A phenylalanine stands in a loop between a strand and a helix of the target, a DUF3806 domain-containing protein from Pseudomonadota, offering a binder both its ring and its backbone. The binder here is a nanobody, numbered sequentially along its chain. Every structure, and every gain or loss in binding, is estimated by computation rather than measured.

Target: MQDLERLQTIIDSTQIPVTSTQELQSLGIVFGKVFVNETPDYDWWVIEDEYGKDACVRYKETTLLIFPQTMLSKRIEDGEHVDVPDFFQVLKQDLERVKNENYANA

Starting nanobody: QVQLVESGGGMVQPGGSLRLSCAASGFTFSDYYMSWVRRAPGKGPEWVSTISSDGSDTDYADSVKGRFTISRDNAKNTLYLQMNSLKPEDTALYYCAKLVTKDPFLGAYWGQGTQVTVSS

A model of the two together, with the target as the first chain:
């Protein structure tokens, strides 16, 4: 949680369009690190093809992928205000719904 | 087990056309929003287009509007992307995505991808 507060501070200091997508994506990787540390069924993964490698987070052994660097940078570049702790909790809730739908026989 | 199998990629000259298909199984296809996303040389993942579960709503990235058309056939469990007026910058590995949310980067099941190469 302290890491999310530090991330929020950094984002707030760069609320105007940033000069480097790489910096925004690095902030997203930090967000992903917190998520993986707090959610035991999610781990880092690398999607790789002939065009390169991209980090992502994968749910168990499925093809369910999350791209934390793209999620955060896209919202900031679009001028959206991001409440990082709130966004993190909403994401956890949304992904818990997926687990219930995908594993529950309803 | 969600399965998404893309096909229809290939090599084409600028100005050409391709039609991509995605065969879906392991879920009720007609209940879910679907997207096309792509990974291009030197770029991270990029959203291309999204279609609603019944096909009534579509949306496109600015870079492809007017050139690409997303569609679906719920009776055949198949998603399509018609790509016209192709440009070299459309060169990418194209992935079909079953959306968990309306943002494919907040969690979506991805296929294996089909290669599109646009070069003279």
């Amino acid at each position: 949680m302290q890491d999310l507060e530090r991330l929020q501070t950094i984002i707030d200091s760069t609320q105007i369009p940033v000069t480097s997508t790489q910096e925004l994506q690095s902030l997203g990787i930090v967000f992903g690190k917190v998520f993986v540390n707090e959610t035991p069924d999610y781990d880092w993964w690398v999607i790789e093809d002939e065009y390169g490698k991209d980090a992502c987070v994968r749910y168990k052994e499925t093809t369910l992928l999350i791209f934390p660097q793209t999620m955060l940078s896209k919202r900031i570049e679009d001028g959206e205000h991001v409440d990082v702790p709130d966004f993190f909790q909403v994401l956890k809730q949304d992904l818990e719904r997926v687990k219930n739908e995908n594993y529950a026989n309803a | 087990q969600v399965q998404l199998v893309e096909s229809g990629g290939g090599m084409v000259q600028p100005g050409g056309s391709l039609r991509l298909s995605c065969a879906a199984s392991g879920f009720t296809f007609s209940d879910y929003y679907m997207s096309w996303v792509r990974r291009a040389p030197g770029k991270g993942p990029e959203w291309v287009s999204t279609i609603s579960s019944d096909g009534s709503d579509t949306d496109y990235a600015d870079s492809v509007k007017g050139r690409f058309t997303i569609s679906r056939d719920n009776a055949k469990n198949t998603l399509y992307l018609q790509m016209n007026s192709l440009k070299p910058e459309d060169t990418a590995l194209y992935y079909c995505a079953k959306l968990v949310t309306k943002d494919p980067f907040l969690g979506a099941y991805w296929g294996q991808g089909t290669q599109v190469t646009v070069s003279s």

That phenylalanine is F67. Binder F105, A108 and W110 form backbone hydrogen bonds with target F67, L65 and T63, respectively. Binder R39 makes salt bridges with target D49 and D54, and binder D103 with target R75. Each candidate is compared with the working design, the best so far.

## Candidate 1

Problem: Binder Y109, in CDR3, rests against target T63 and L64. What does Y109V do?

Solution: Predicted affinity falls sharply, and no reliable bound arrangement emerges. A short, branched, nonpolar side chain may be unable to replace the tyrosine's contacts.

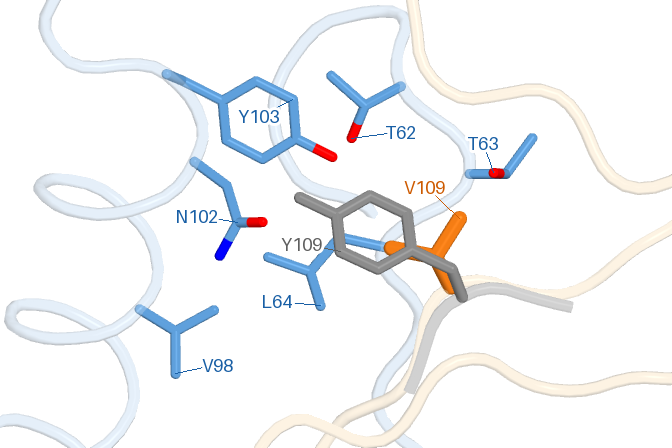
Y109V near target T63 and L64, with the old side chain gray, the new one orange and target residues blue. In every panel, a dashed line is a polar contact in that particular model; the text goes by what most predictions agree on, which may be fewer bonds.

## Candidate 2

Problem: In CDR3, D103 pairs with target R75, A108 bonds to the backbone of target L65, and Y109 touches target T63 and L64. How does D103S/A108L/Y109V fare?

Solution: The calculation strongly disfavors it and cannot place the nanobody with confidence. Y109V is damaging alone, and removing a salt bridge may add to the cost.

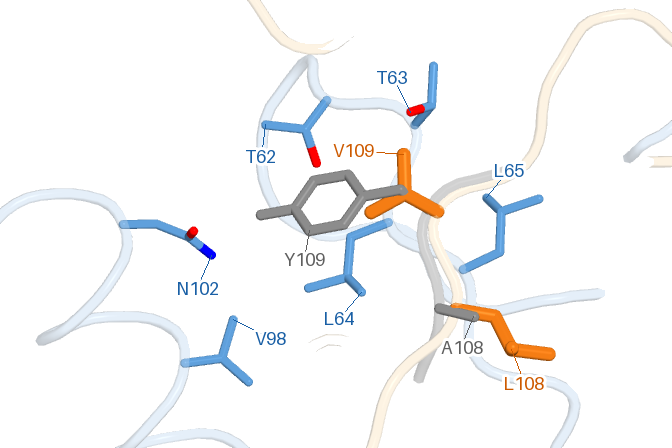
Y109V and A108L laid onto the earlier design's pose, beside target T63, L64 and L65.

## Candidate 3

Problem: Binder L106 lies against target M71, F87 and L91, while binder A108 and Y109 run along target T63 to L65. What follows from L106V/A108V/Y109F?

Solution: A predicted loss follows. With no dependable model of the complex, contacts cannot explain it or divide it among the substitutions.

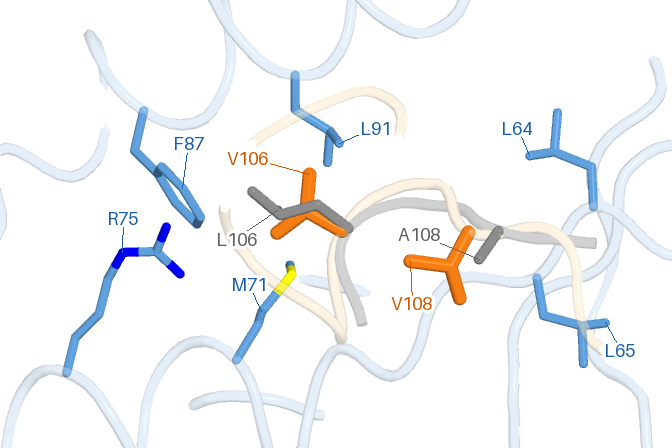
L106V and A108V with target L65, M71, F87 and L91.

## Candidate 4

Problem: Suppose binder Y109, against target T63 and L64, becomes small and acidic. What is the effect of Y109D?

Solution: Predicted affinity rises, and Y109D enters the working design. The aspartate hydrogen-bonds to target T63, Y103 and the backbone of L64, suggesting that this spot suits a compact hydrogen-bond acceptor. Elsewhere, binder V2 gains contact with target N102 and Y103, and binder Y32 bonds to target E101. Binder R39 and L106 lose their packing against target I47 and L91, respectively.

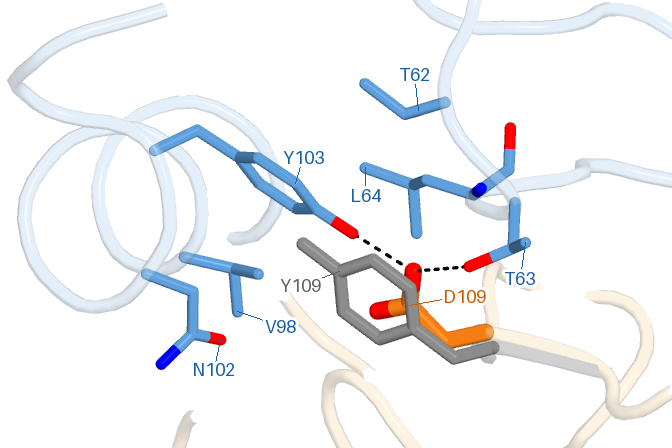
Y109D with target T63, L64 and Y103.

## Candidate 5

Problem: F105 in CDR3 touches target F67 and T70 and shares a backbone hydrogen bond with F67. What happens with F105M?

Solution: It is predicted to impair binding. Methionine keeps both interactions with target F67 but loses T70, probably because a flexible chain covers this surface less fully than a ring.

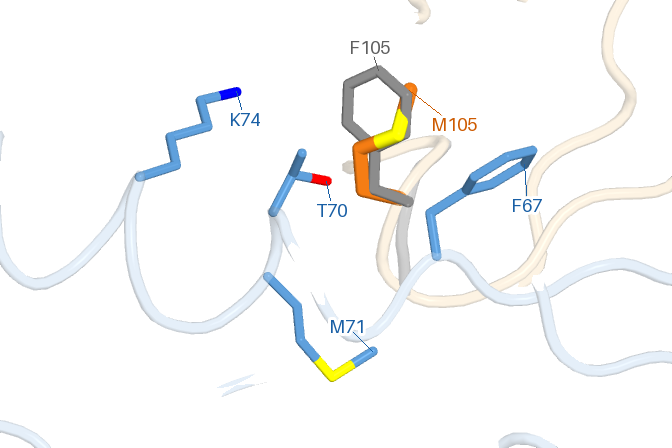
F105M with target F67, T70, M71 and K74.

## Candidate 6

Problem: V100 in CDR3 sits on the target helix at D94, L95 and V98, its backbone bonded to target R97. Which way does V100D move the prediction?

Solution: Predicted affinity falls. The aspartate retains target R97 and V98, touches L64 and bonds to N102, but leaves D94 and L95. The peripheral contact changes of candidate 4 also reverse. A negative charge plausibly fits poorly on a partly nonpolar patch beside target D94.

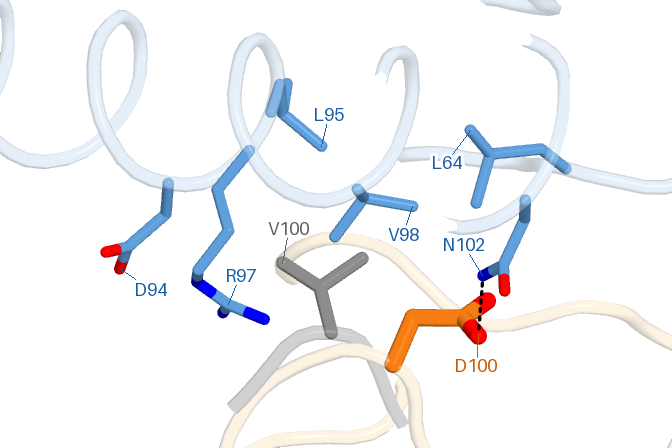
V100D with target D94, L95, V98 and N102.

## Candidate 7

Problem: F105Y adds one hydroxyl to the binder ring that meets target F67 and T70. How does the calculation respond?

Solution: It predicts a large loss and yields no trustworthy complex. The hydroxyl may lack room or a partner, though no contacts are available to confirm this.

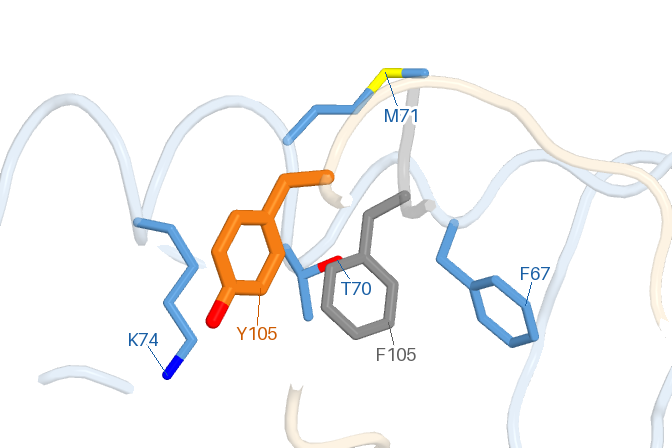
F105Y with target F67, T70, M71 and K74.

## Candidate 8

Problem: In CDR1, F27 grazes target N102, and Y32 bonds to target E101 and N102. Binder D109 bonds to target T63, L64 and Y103. What comes of F27T/Y32K/D109S?

Solution: The set is heavily disfavored by the calculation. Binder T27 still grazes target N102 and K32 forms a salt bridge with target E101, but S109 keeps only the bond to target Y103. Binder Y95 and W110 lose target I47, and V100 loses its bond to target R97. The thinner network at 109 may contribute, but its effect is not isolated.

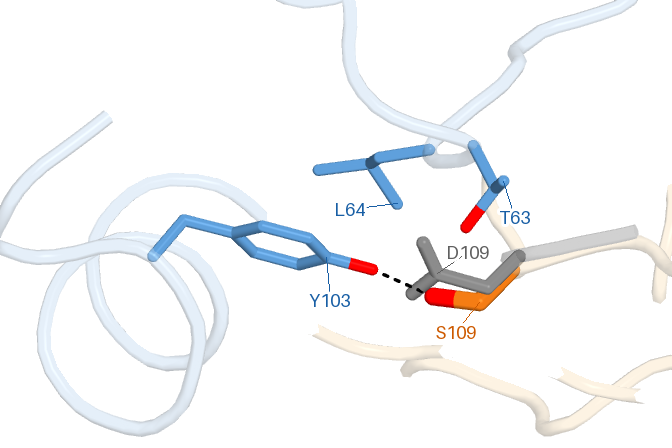
D109S with target T63, L64 and Y103.

## Candidate 9

Problem: G107 in CDR3 only brushes target L64, L65 and I66. What if G107I gives it a hydrophobic side chain?

Solution: Predicted affinity drops steeply, with no convincing placement of the binder. Glycine may permit a close approach or backbone shape that isoleucine cannot.

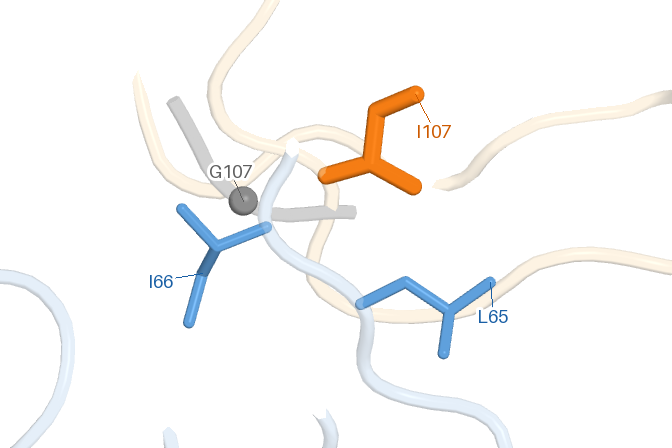
G107I laid onto the earlier design's pose, beside target L65 and I66.

## Candidate 10

Problem: Binder F27 skims target N102, F105 meets target F67 and T70, and L106 now touches target M71, R75 and F87. How does F27Y/F105E/L106Y compare?

Solution: It is favored by the calculation, and all three substitutions carry forward. Binder Y27 still only skims target N102. E105 exchanges the old contacts for packing and a salt bridge with target K74, while Y106 touches target F87 and hydrogen-bonds to R75. In the framework, R39 trades its bond to target G52 for packing there and nearby, and P45 loses target D54 and F67. The new polar contacts may help, but no single substitution can take the credit.

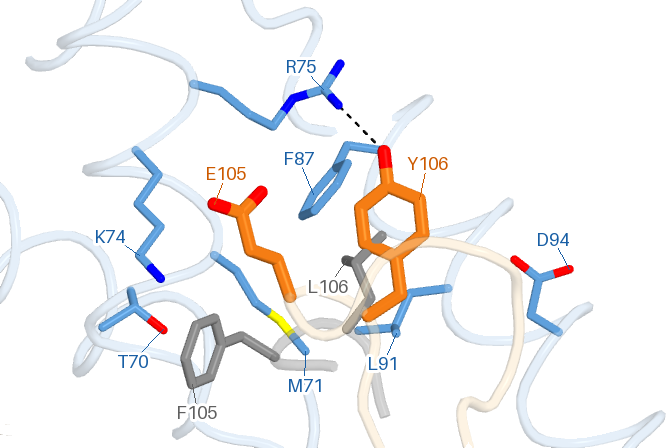
L106Y and F105E with target K74, R75 and F87.

## Candidate 11

Problem: Binder G107 now lies at the edge of target L65, I66 and M71. What does G107V bring in this setting?

Solution: It brings a large predicted loss, and the bound geometry is uncertain. As with isoleucine, a branched side chain probably crowds or strains the loop.

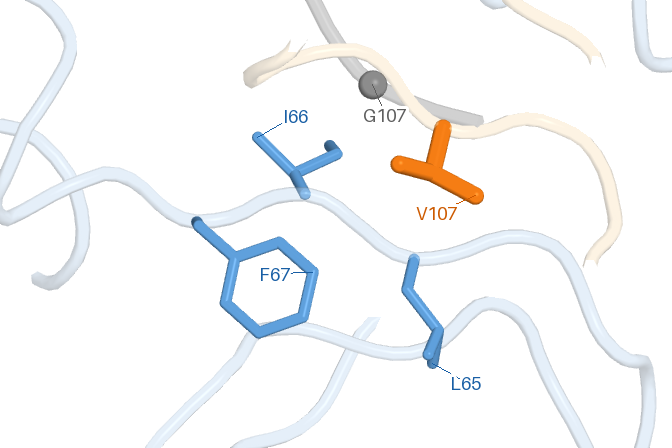
G107V with target L65, I66 and F67.

## Candidate 12

Problem: Binder E105 pairs with target K74, A108 bonds to target L65, and D109 bonds to target T63, L64 and Y103. Where does E105Y/A108F/D109R lead?

Solution: It is predicted to impair binding severely, and no credible complex results. Removing two acidic groups and adding bulk along the target strand could each be costly.

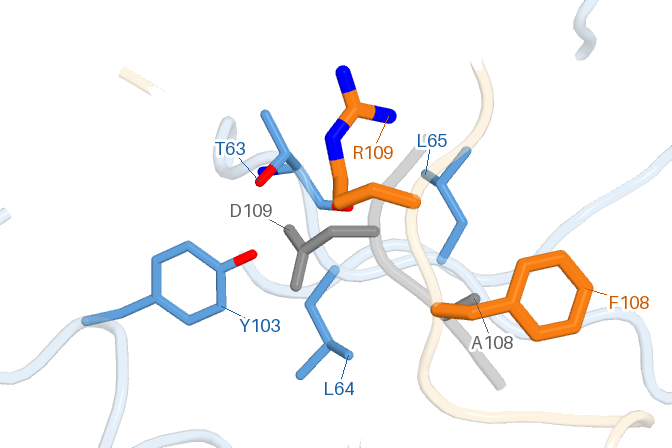
D109R and A108F with target T63, L64, L65 and Y103.

## Candidate 13

Problem: Binder V100 still rests on target D94, L95 and V98 and bonds to R97. How does V100D behave in the present working design?

Solution: The predicted loss is large this time, and the nanobody finds no reliable position. Repulsion from target D94 remains plausible, but contacts do not explain the greater penalty.

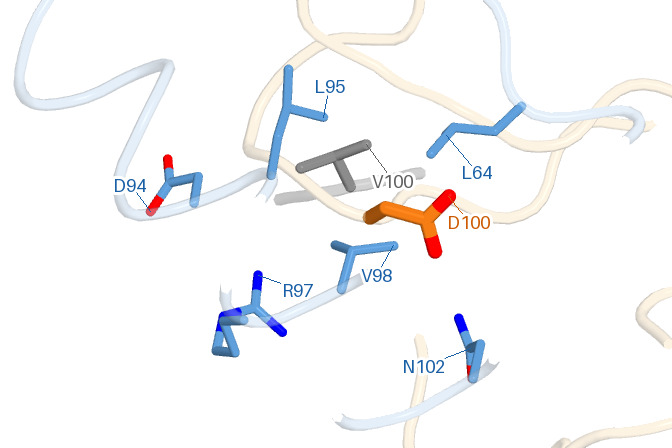
V100D with target D94, L95, R97 and V98.

## Candidate 14

Problem: Binder Y32 bonds to target E101 and N102, V100 lies on the same helix, and A108 pairs with target L65. What should we expect of Y32F/V100I/A108V?

Solution: The calculation strongly disfavors it, leaving the interface unresolved. Phenylalanine lacks the hydrogen-bonding hydroxyl and the other substitutions add bulk, so any of them might be responsible.

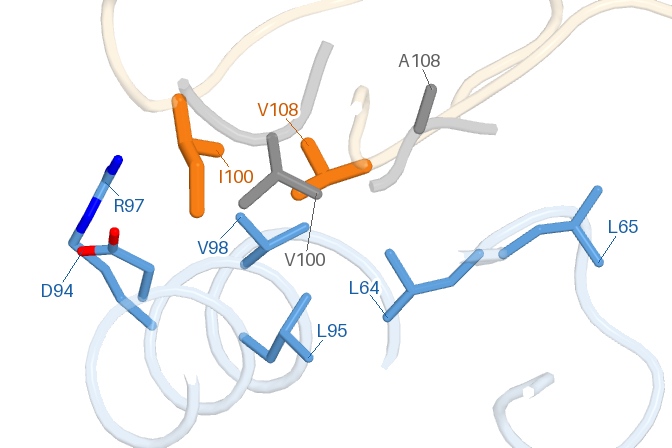
V100I and A108V with target L65, D94, L95 and V98.

## Candidate 15

Problem: Consider binder Y32 at target E101 and N102, G107 near target L65, I66 and M71, and D109 at target T63, L64 and Y103. What does Y32G/G107E/D109E do?

Solution: Predicted affinity falls far, with no well-defined complex to inspect. Losing the ring, filling the glycine position and lengthening the acid are all possible causes.

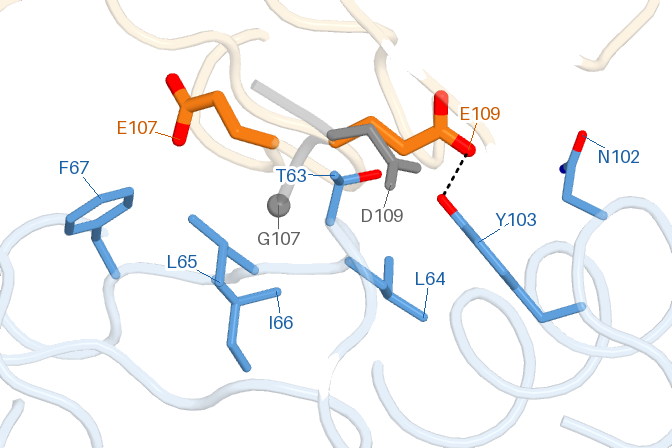
D109E and G107E with target T63, L64, I66 and Y103.

## Candidate 16

Problem: Binder E105 lies against target K74 in a salt bridge. What happens when E105F puts the ring back?

Solution: The result is a predicted gain, and the substitution is kept. F105 regains the backbone bond to target F67 and contacts F67, T70, M71 and K74. Binder R39 returns to bonding with target G52, while P45 and Y95 pick up target D54 and I47, respectively. Broad packing appears to be worth more here than the salt bridge, which suggests that the gain in candidate 10 comes from one or both tyrosines.

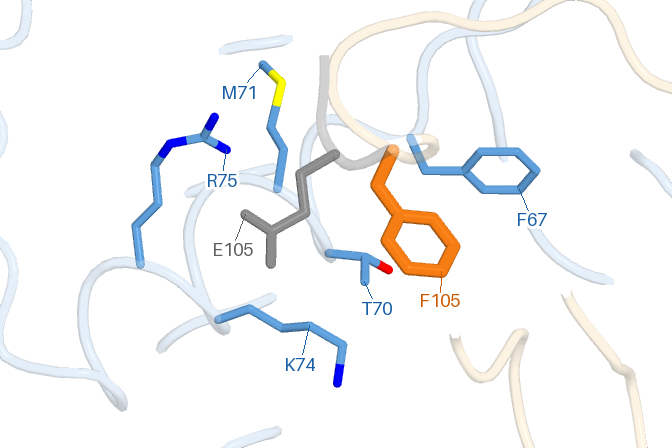
E105F with target F67, T70, M71 and K74.

## What the target wants

Candidate 16 is the overall best. It differs from the start by F27Y/L106Y/Y109D and is predicted to bind far better.

Final nanobody: QVQLVESGGGMVQPGGSLRLSCAASGYTFSDYYMSWVRRAPGKGPEWVSTISSDGSDTDYADSVKGRFTISRDNAKNTLYLQMNSLKPEDTALYYCAKLVTKDPFYGADWGQGTQVTVSS

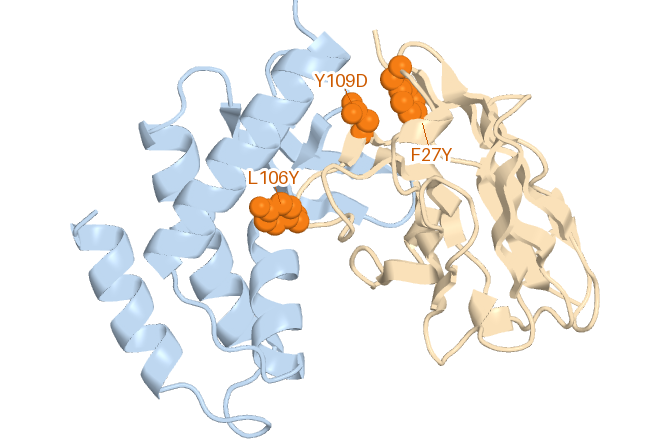
The whole final complex, with the target pale blue, the binder pale orange and side chains that differ from the start as orange spheres.

The predictions favor a binder whose residues 105, 108 and 110 pair backbone to backbone with target F67, L65 and T63. Along that stretch they prefer phenylalanine at 105, glycine at 107 and a short hydrogen-bonding aspartate at 109. Binder Y106 ends up against target F87 and L91, bonded to D94 and the L91 backbone, although its benefit is never separated from that of F27Y.

Facing the target helices, the favored design keeps a small nonpolar V100, a hydrogen-bonding Y32 and an acidic D103 opposite target R75. Framework R39, P41, P45, L93, Y95, W110 and Q115 cover the target from I47 to D54, though none is varied here.

The predictions argue against an acid at binder position 100, methionine or tyrosine at 105, and branched nonpolar side chains at 107 or 109. Larger residues at 108 appear only in disfavored combinations, so alanine is the cautious choice there.